# Fitting a minibinder to UbiE

How can one small protein cover oily side chains while accommodating the charged ones beside them? That is the problem at this site on UbiE, a ubiquinone/menaquinone biosynthesis C-methyltransferase from Pseudomonadota, where helices and strands present both kinds.

Target: MLDLACGDGHLLALLANRQQPALRLIGVDMSQAELDVARSMLPDHVLLLKERAQALSTATGSIDFVLSHLALMLMDDLEQVLIEIRRVLRDDGKLAVIVGRGFLLGEVGTLYLDAFRAIAQQDALAHLPMGDPRTRTREGWIELLSADFTCVEFEDMDVEWHPQFDELWASLNDTYDVDRLTSAAQARLKGRFKTSIEHLKLEDGSIPTGWGLRLIRGSAS

Starting binder: SRRRRRRRRRAAFERALDGGMFNWLLRELRKYVPPEETEALREFLRRYAREFGVDSPRGFFAFAFVLFESLIEARRRSGGRRVTVDELERAAR

The predicted pose of the binder on its target:
Amino acid sequence: MLDLACGDGHLLALLANRQQPALRLIGVDMSQAELDVARSMLPDHVLLLKERAQALSTATGSIDFVLSHLALMLMDDLEQVLIEIRRVLRDDGKLAVIVGRGFLLGEVGTLYLDAFRAIAQQDALAHLPMGDPRTRTREGWIELLSADFTCVEFEDMDVEWHPQFDELWASLNDTYDVDRLTSAAQARLKGRFKTSIEHLKLEDGSIPTGWGLRLIRGSAS
Amino acid sequence: SRRRRRRRRRAAFERALDGGMFNWLLRELRKYVPPEETEALREFLRRYAREFGVDSPRGFFAFAFVLFESLIEARRRSGGRRVTVDELERAAR
């Protein structure tokens, strides 16, 4: 199994605990810092490689399963990534990935994006669209996968999340979009967002939101 | 700063468990197990999450991903019938 963009190794750690004596695990990521964390979490037999997804050293037809979570929707040159995934998979090898479909589901997410755009305009931040726009729809994913994959299946999941505001903000404060703001801009964003969602609070003060995920499966053809 | 980010993520995840993410996962998975096994499923999920040190939203989604893949495999073996918690745990391992 190959975990593409394995990050700090959470998925690999779960897979390594499987009682499958023939299971060979490979993790690939561009970040040495992430791989250093992954190495500290994983058994020695898990192979970790610092590589770009667009140019893998893994041999053609040598992999039964390619897994990835929360990565493909952010990648440059996703068509080349998919070519490399198909290349390393054996015939009838499997792809299974989780991708983002929506962050902060419902009205909370709309109000967050409105607050963020207002702050980004004040700070003259350029819009930074990440990844291939075809990853934002099922139809786009079908277009991307149709060259090299068959039996493409989707499962959309709305992960329910009812945090208090401080928990909600702590999660946002760790995102790339917030991390690139100045501390003053972060404070303005936090205040504007907190005010805008006040009317959505439940009786216990929690905020009804969630995470939109898409599970995608396919067979190499 | 990665250590500080990791500590913040752990605290956020612990609150997210209290804020309903774990209850959502239990509610989704229990649809596929016998109703009398709901408590066993809950205990399995808590034990399994604790064992792997799920400490961030990314870690939670990896955990959920493995469980849904394990469920699909267990259901395939059973011909689409409800699966026991033991069958689900066996597929996850």

All structures and binding outcomes here are computed, not measured. Each candidate is made from, and compared with, the best design so far, called the baseline. Residues belong to the binder unless marked as the target's.

## Arg5→Ile + Arg6→Met + Trp24→His

What follows from replacing two arginines and a tryptophan?

Prediction: Binding is weaker, and the binder cannot be placed reliably. In the baseline, Arg5 pairs with target Asp179, while Trp24 lies along target Met157 through Glu160, hydrogen-bonding to the backbone. Losing either the charge or the broad ring could be responsible.

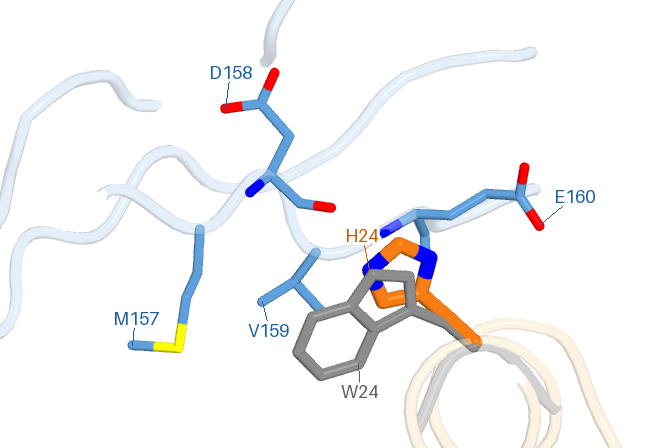
Trp24→His overlaid on the baseline pose near target Met157 through Glu160, with the old side chain gray, the new orange and target residues blue. Here and below, any dashes link polar atoms that lie close in one sampled model; a bond that most other predictions lack is treated as absent in the text.

## Met21→Trp + Gly53→Leu + Ala92→Asp

Do three larger side chains help?

Prediction: This candidate comes out behind, with no dependable placement. Met21 nestles against target Val159, Trp161 and Trp211, where a rigid tryptophan may not fit. The other two positions only graze the target, but could also contribute.

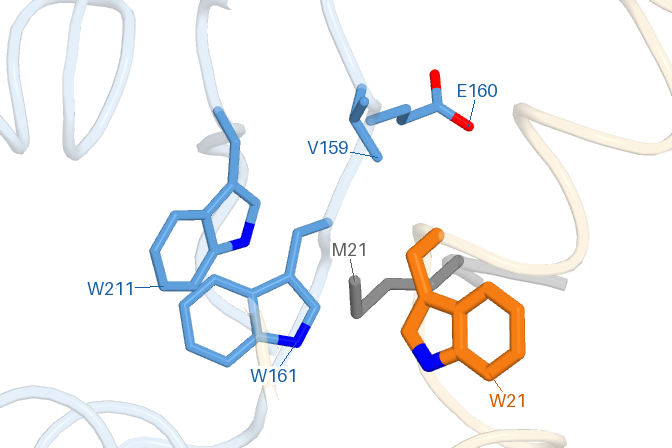
Met21→Trp overlaid on the baseline pose near target Val159, Trp161 and Trp211.

## Arg2→Gln + Arg5→Glu + Asp55→Glu + Ala62→Glu

How does a more acidic binder fare?

Prediction: Affinity falls, and the pose becomes uncertain. Ala62 sits against target His10, Leu11 and His69, where glutamate could bury a charge. Glu5 also reverses the charge that pairs with target Asp179.

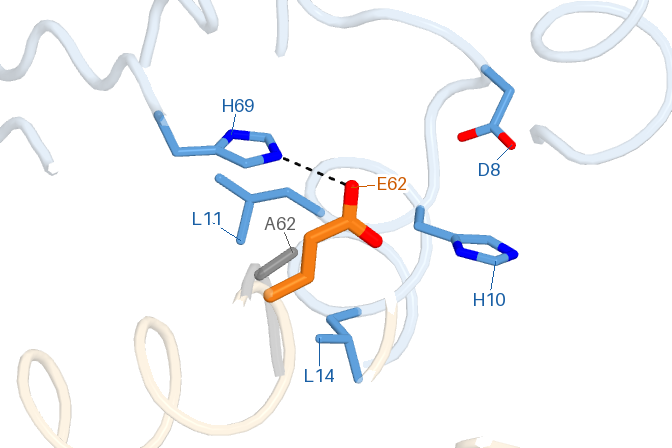
Ala62→Glu beside target His10, Leu11 and His69.

## Arg2→Asp + Arg6→Phe + Asp55→Tyr

What do an acid and two aromatic rings bring?

Prediction: Binding is less likely, and no clear pose emerges. Both arginines merely brush target Val37, as Asp55 does target His10, so these contacts do not explain the decline.

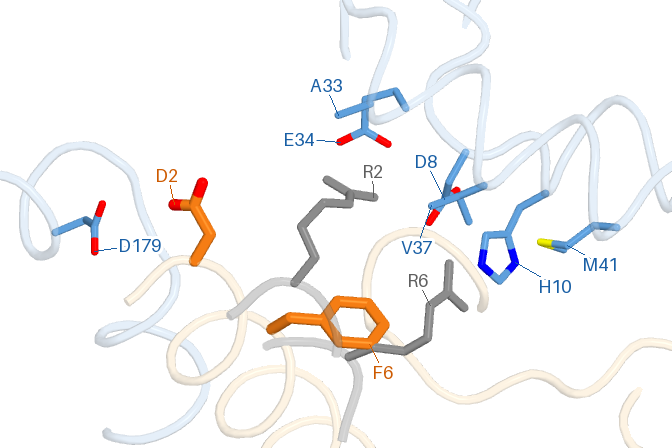
Arg2→Asp + Arg6→Phe overlaid on the baseline pose near target Glu34 and Val37.

## Glu69→Met

Is an acid or a flexible nonpolar chain preferable here?

Prediction: Affinity rises, and this becomes the baseline. Glu69's salt bridge to target Arg217 gives way to methionine resting against target Ala96 and Arg217. That nonpolar fit apparently outweighs the ion pair, along with contacts lost at Pro57 and Arg58.

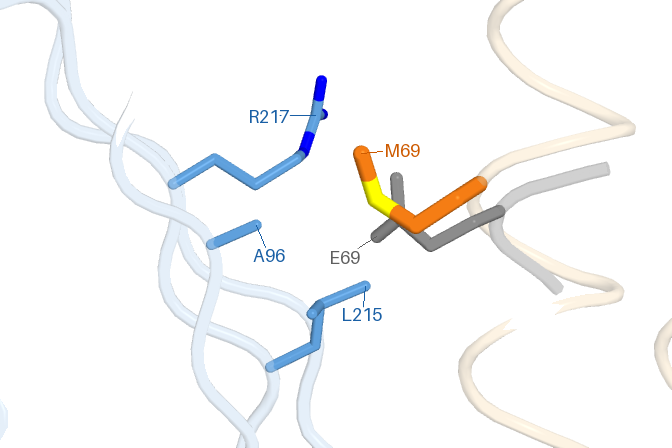
Glu69→Met beside target Ala96, Leu215 and Arg217.

## Ala12→Gln

Does a longer, polar side chain matter?

Prediction: Binding is essentially unchanged, so the baseline stays. Ala12 only skims target Glu167, and glutamine finds no lasting partner.

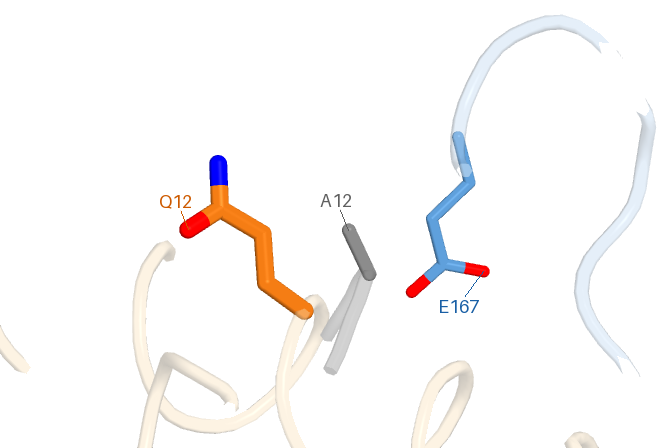
Ala12→Gln near target Glu167.

## Phe52→Arg + Asp55→Ser + Phe61→His

What happens when two phenylalanines turn polar and an acid becomes serine?

Prediction: This is a far poorer binder, without a trustworthy pose. Phe61 lies among target Leu70, Val159, Trp211 and Leu213, greasy surroundings that probably suit histidine badly. Phe52's contacts with target Leu14 and Asn17 are also at stake, so the blame cannot be isolated.

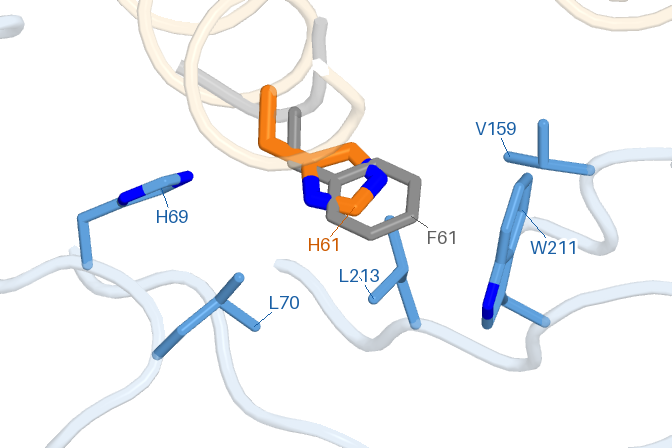
Phe61→His among target Leu70, Val159, Trp211 and Leu213.

## Ile72→Tyr

How does a ring compare with a branched chain?

Prediction: Binding is stronger, and Tyr72 is kept. Isoleucine touches only target Arg217, whereas tyrosine also reaches target Leu215. Wider coverage of the strand plausibly explains the gain.

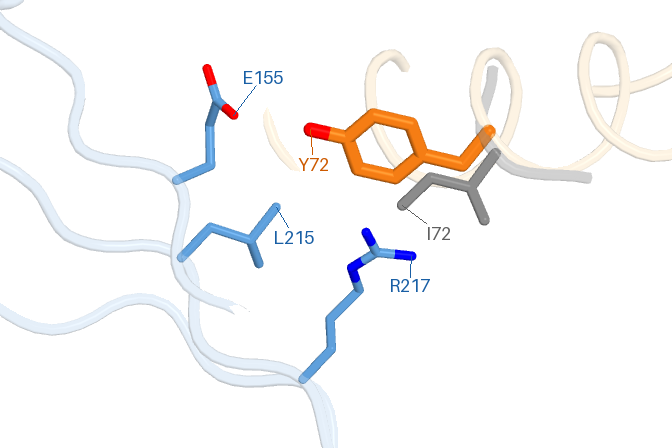
Ile72→Tyr beside target Leu215 and Arg217.

## Phe52→His + Phe63→Leu + Ala91→Ile

What comes of exchanging two phenylalanines and enlarging an alanine?

Prediction: The candidate comes out ahead and becomes the baseline. His52 preserves contact with target Leu14 and Asn17 and adds a hydrogen bond to the latter, which may help. Leu63 largely withdraws from target Leu14 as Tyr48 meets it. Ile91 retains the backbone hydrogen bond to target Arg18, while Ala92 loses its own.

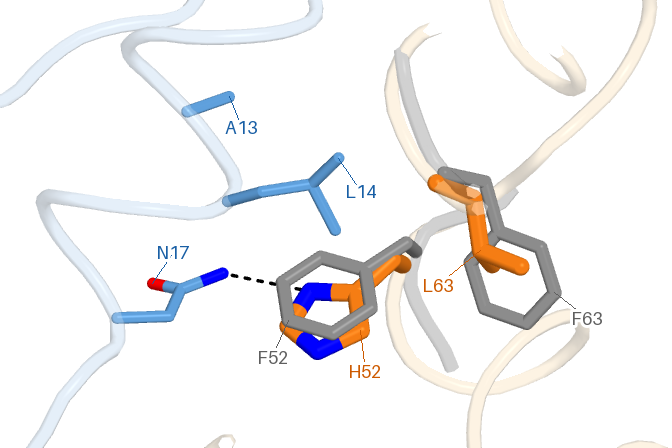
Phe52→His + Phe63→Leu beside target Ala13, Leu14 and Asn17.

## Arg15→His + Arg27→Asn + Ala62→Thr + Arg93→Glu

How does the binder respond to three fewer arginines and a threonine?

Prediction: Affinity falls sharply, and the placement is unreliable. The edits remove the arginines that pair with target Glu167 and Glu160. Threonine may also crowd target His10 and Leu11, where Ala62 fits. Any of these could matter.

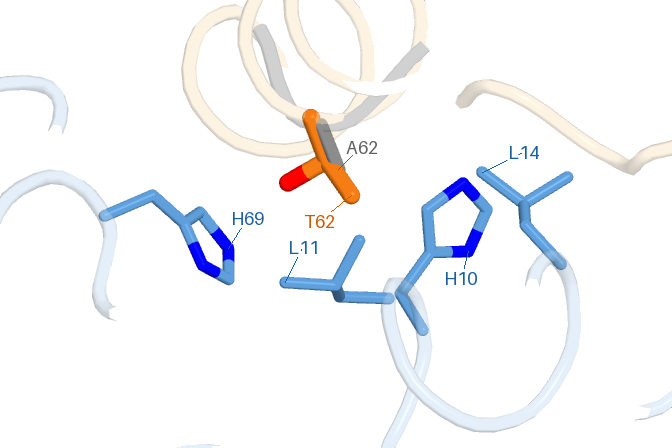
Ala62→Thr beside target His10, Leu11 and His69.

## Pro57→Gly + Phe60→Leu + Met69→Tyr

What do these three changes to the fourth helix do?

Prediction: Binding is much less likely, with no settled pose. Tyrosine may be too bulky where Met69 meets target Ala96 and Arg217. Glycine removes the proline ring touching target Trp211 and could loosen the helix. Phe60 only grazes target Val159.

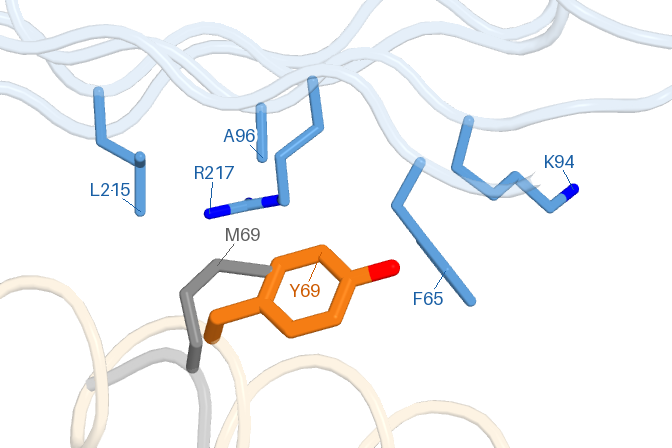
Met69→Tyr near target Ala96, Leu215 and Arg217.

## Ala12→Ile + Asn23→Asp + Gly59→Glu + Ala64→Ile

Do two isoleucines and two acids suit the site?

Prediction: This is a better binder, and all four edits carry forward. Ile64 newly reaches target Met157 and Glu59 leans on target His10, so added coverage may be the reason. Ile12 and Asp23 have no stable partners. The backbones of Arg58 and Ala62 gain hydrogen bonds to target His69, while Ala62 leaves target His10 and Leu11, and Tyr48 leaves target Leu14.

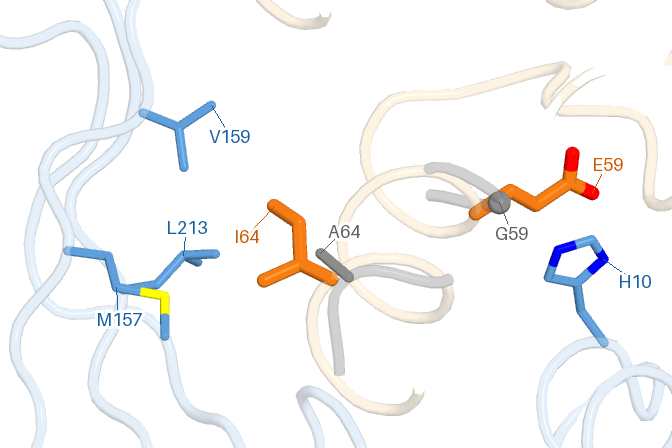
Gly59→Glu + Ala64→Ile near target His10 and Met157.

## Ala16→Phe + His52→Phe + Glu59→Asp + Phe60→Trp

What is the effect of more aromatic bulk and a shorter acid?

Prediction: Binding is weaker, so the baseline stands. Asp59 and the Phe52 backbone hydrogen-bond to target His10, but Asp59 lies near target Asp8, suggesting repulsion. The hydrogen bonds to target Asn17 and His69 disappear, and Phe16 and Trp60 add no firm contact.

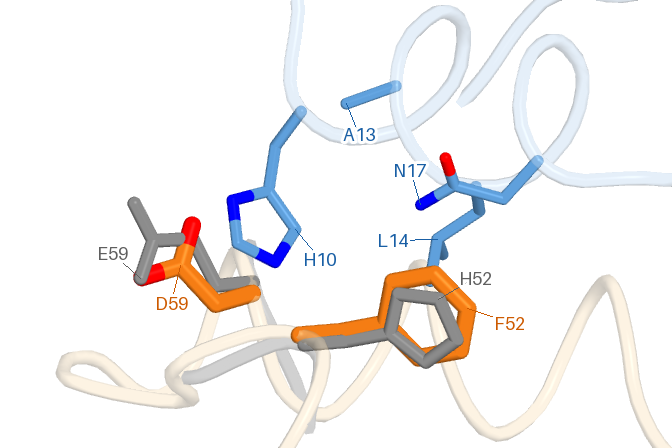
His52→Phe + Glu59→Asp beside target His10, Leu14 and Asn17.

## Glu14→Arg + Arg47→Glu + Arg90→Ala

Does rearranging these charges make a difference?

Prediction: Affinity rises, and the edits are adopted. None of these positions holds a contact with the target, before or after. Elsewhere, Arg9 gains a salt bridge to target Asp174 and Ile12 meets target Glu167, suggesting an indirect effect on how the first helix sits.

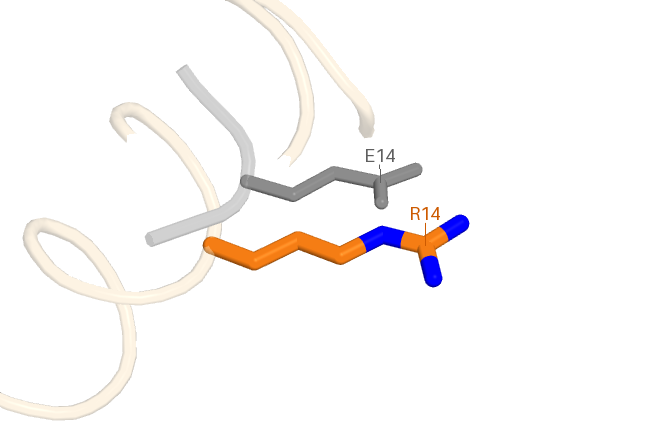
Glu14→Arg, with no target residue close enough to draw.

## Arg8→Tyr

What if this arginine becomes aromatic?

Prediction: The candidate comes out behind and is dropped. Neither side chain engages the target consistently, yet Arg15 loses its salt bridge to target Glu167 and Phe61 loses contact with target Val159. The cost seems indirect.

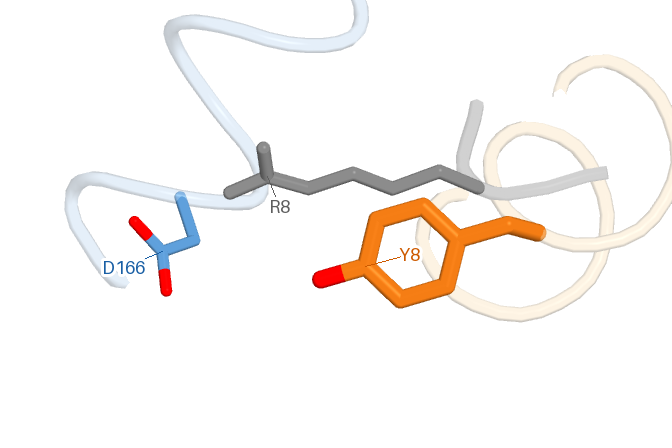
Arg8→Tyr near target Asp166.

## The resulting design

The best design is the baseline reached with Glu14→Arg + Arg47→Glu + Arg90→Ala. Its predicted binding is far stronger than the starting binder's, and its interface is modelled with confidence.

Final binder: SRRRRRRRRRAIFRRALDGGMFDWLLRELRKYVPPEETEALREFLREYAREHGVDSPREFFALIFVLFMSLYEARRRSGGRRVTVDELEAIAR

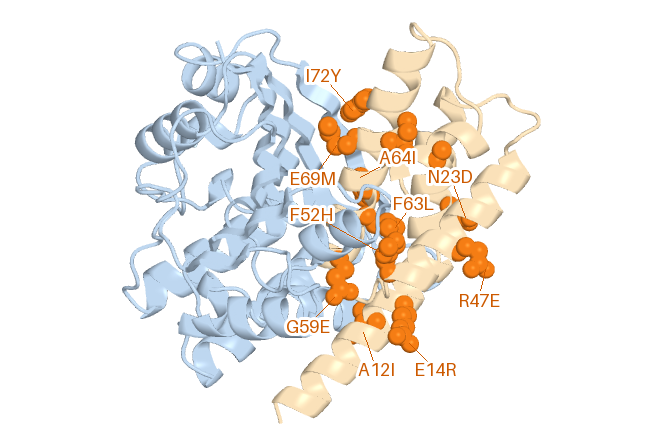
The final complex, with the target pale blue, the binder pale orange and side chains that differ from the start as orange spheres.

## What this target wants

The predictions favor a nonpolar fourth helix against the target's strands, with Phe61 and Phe65 at its center and Ile64 and Phe68 covering target Met157. Single edits support flexible methionine at position 69 and aromatic tyrosine at 72, both beside target Arg217. Met21 and Trp24 extend the nonpolar surface.

Around it, the favored design keeps Arg9, Arg15 and Arg27 opposite target Asp174, Glu167 and Glu160, with histidine at 52 and glutamate at 59 facing the target's helix.

The predictions argue against enlarging Met21, Ala62 or Met69, putting histidine at 24 or 61, and shortening Glu59, though each warning comes from combined edits. They also favor keeping Arg8, even though it has no steady partner on the target.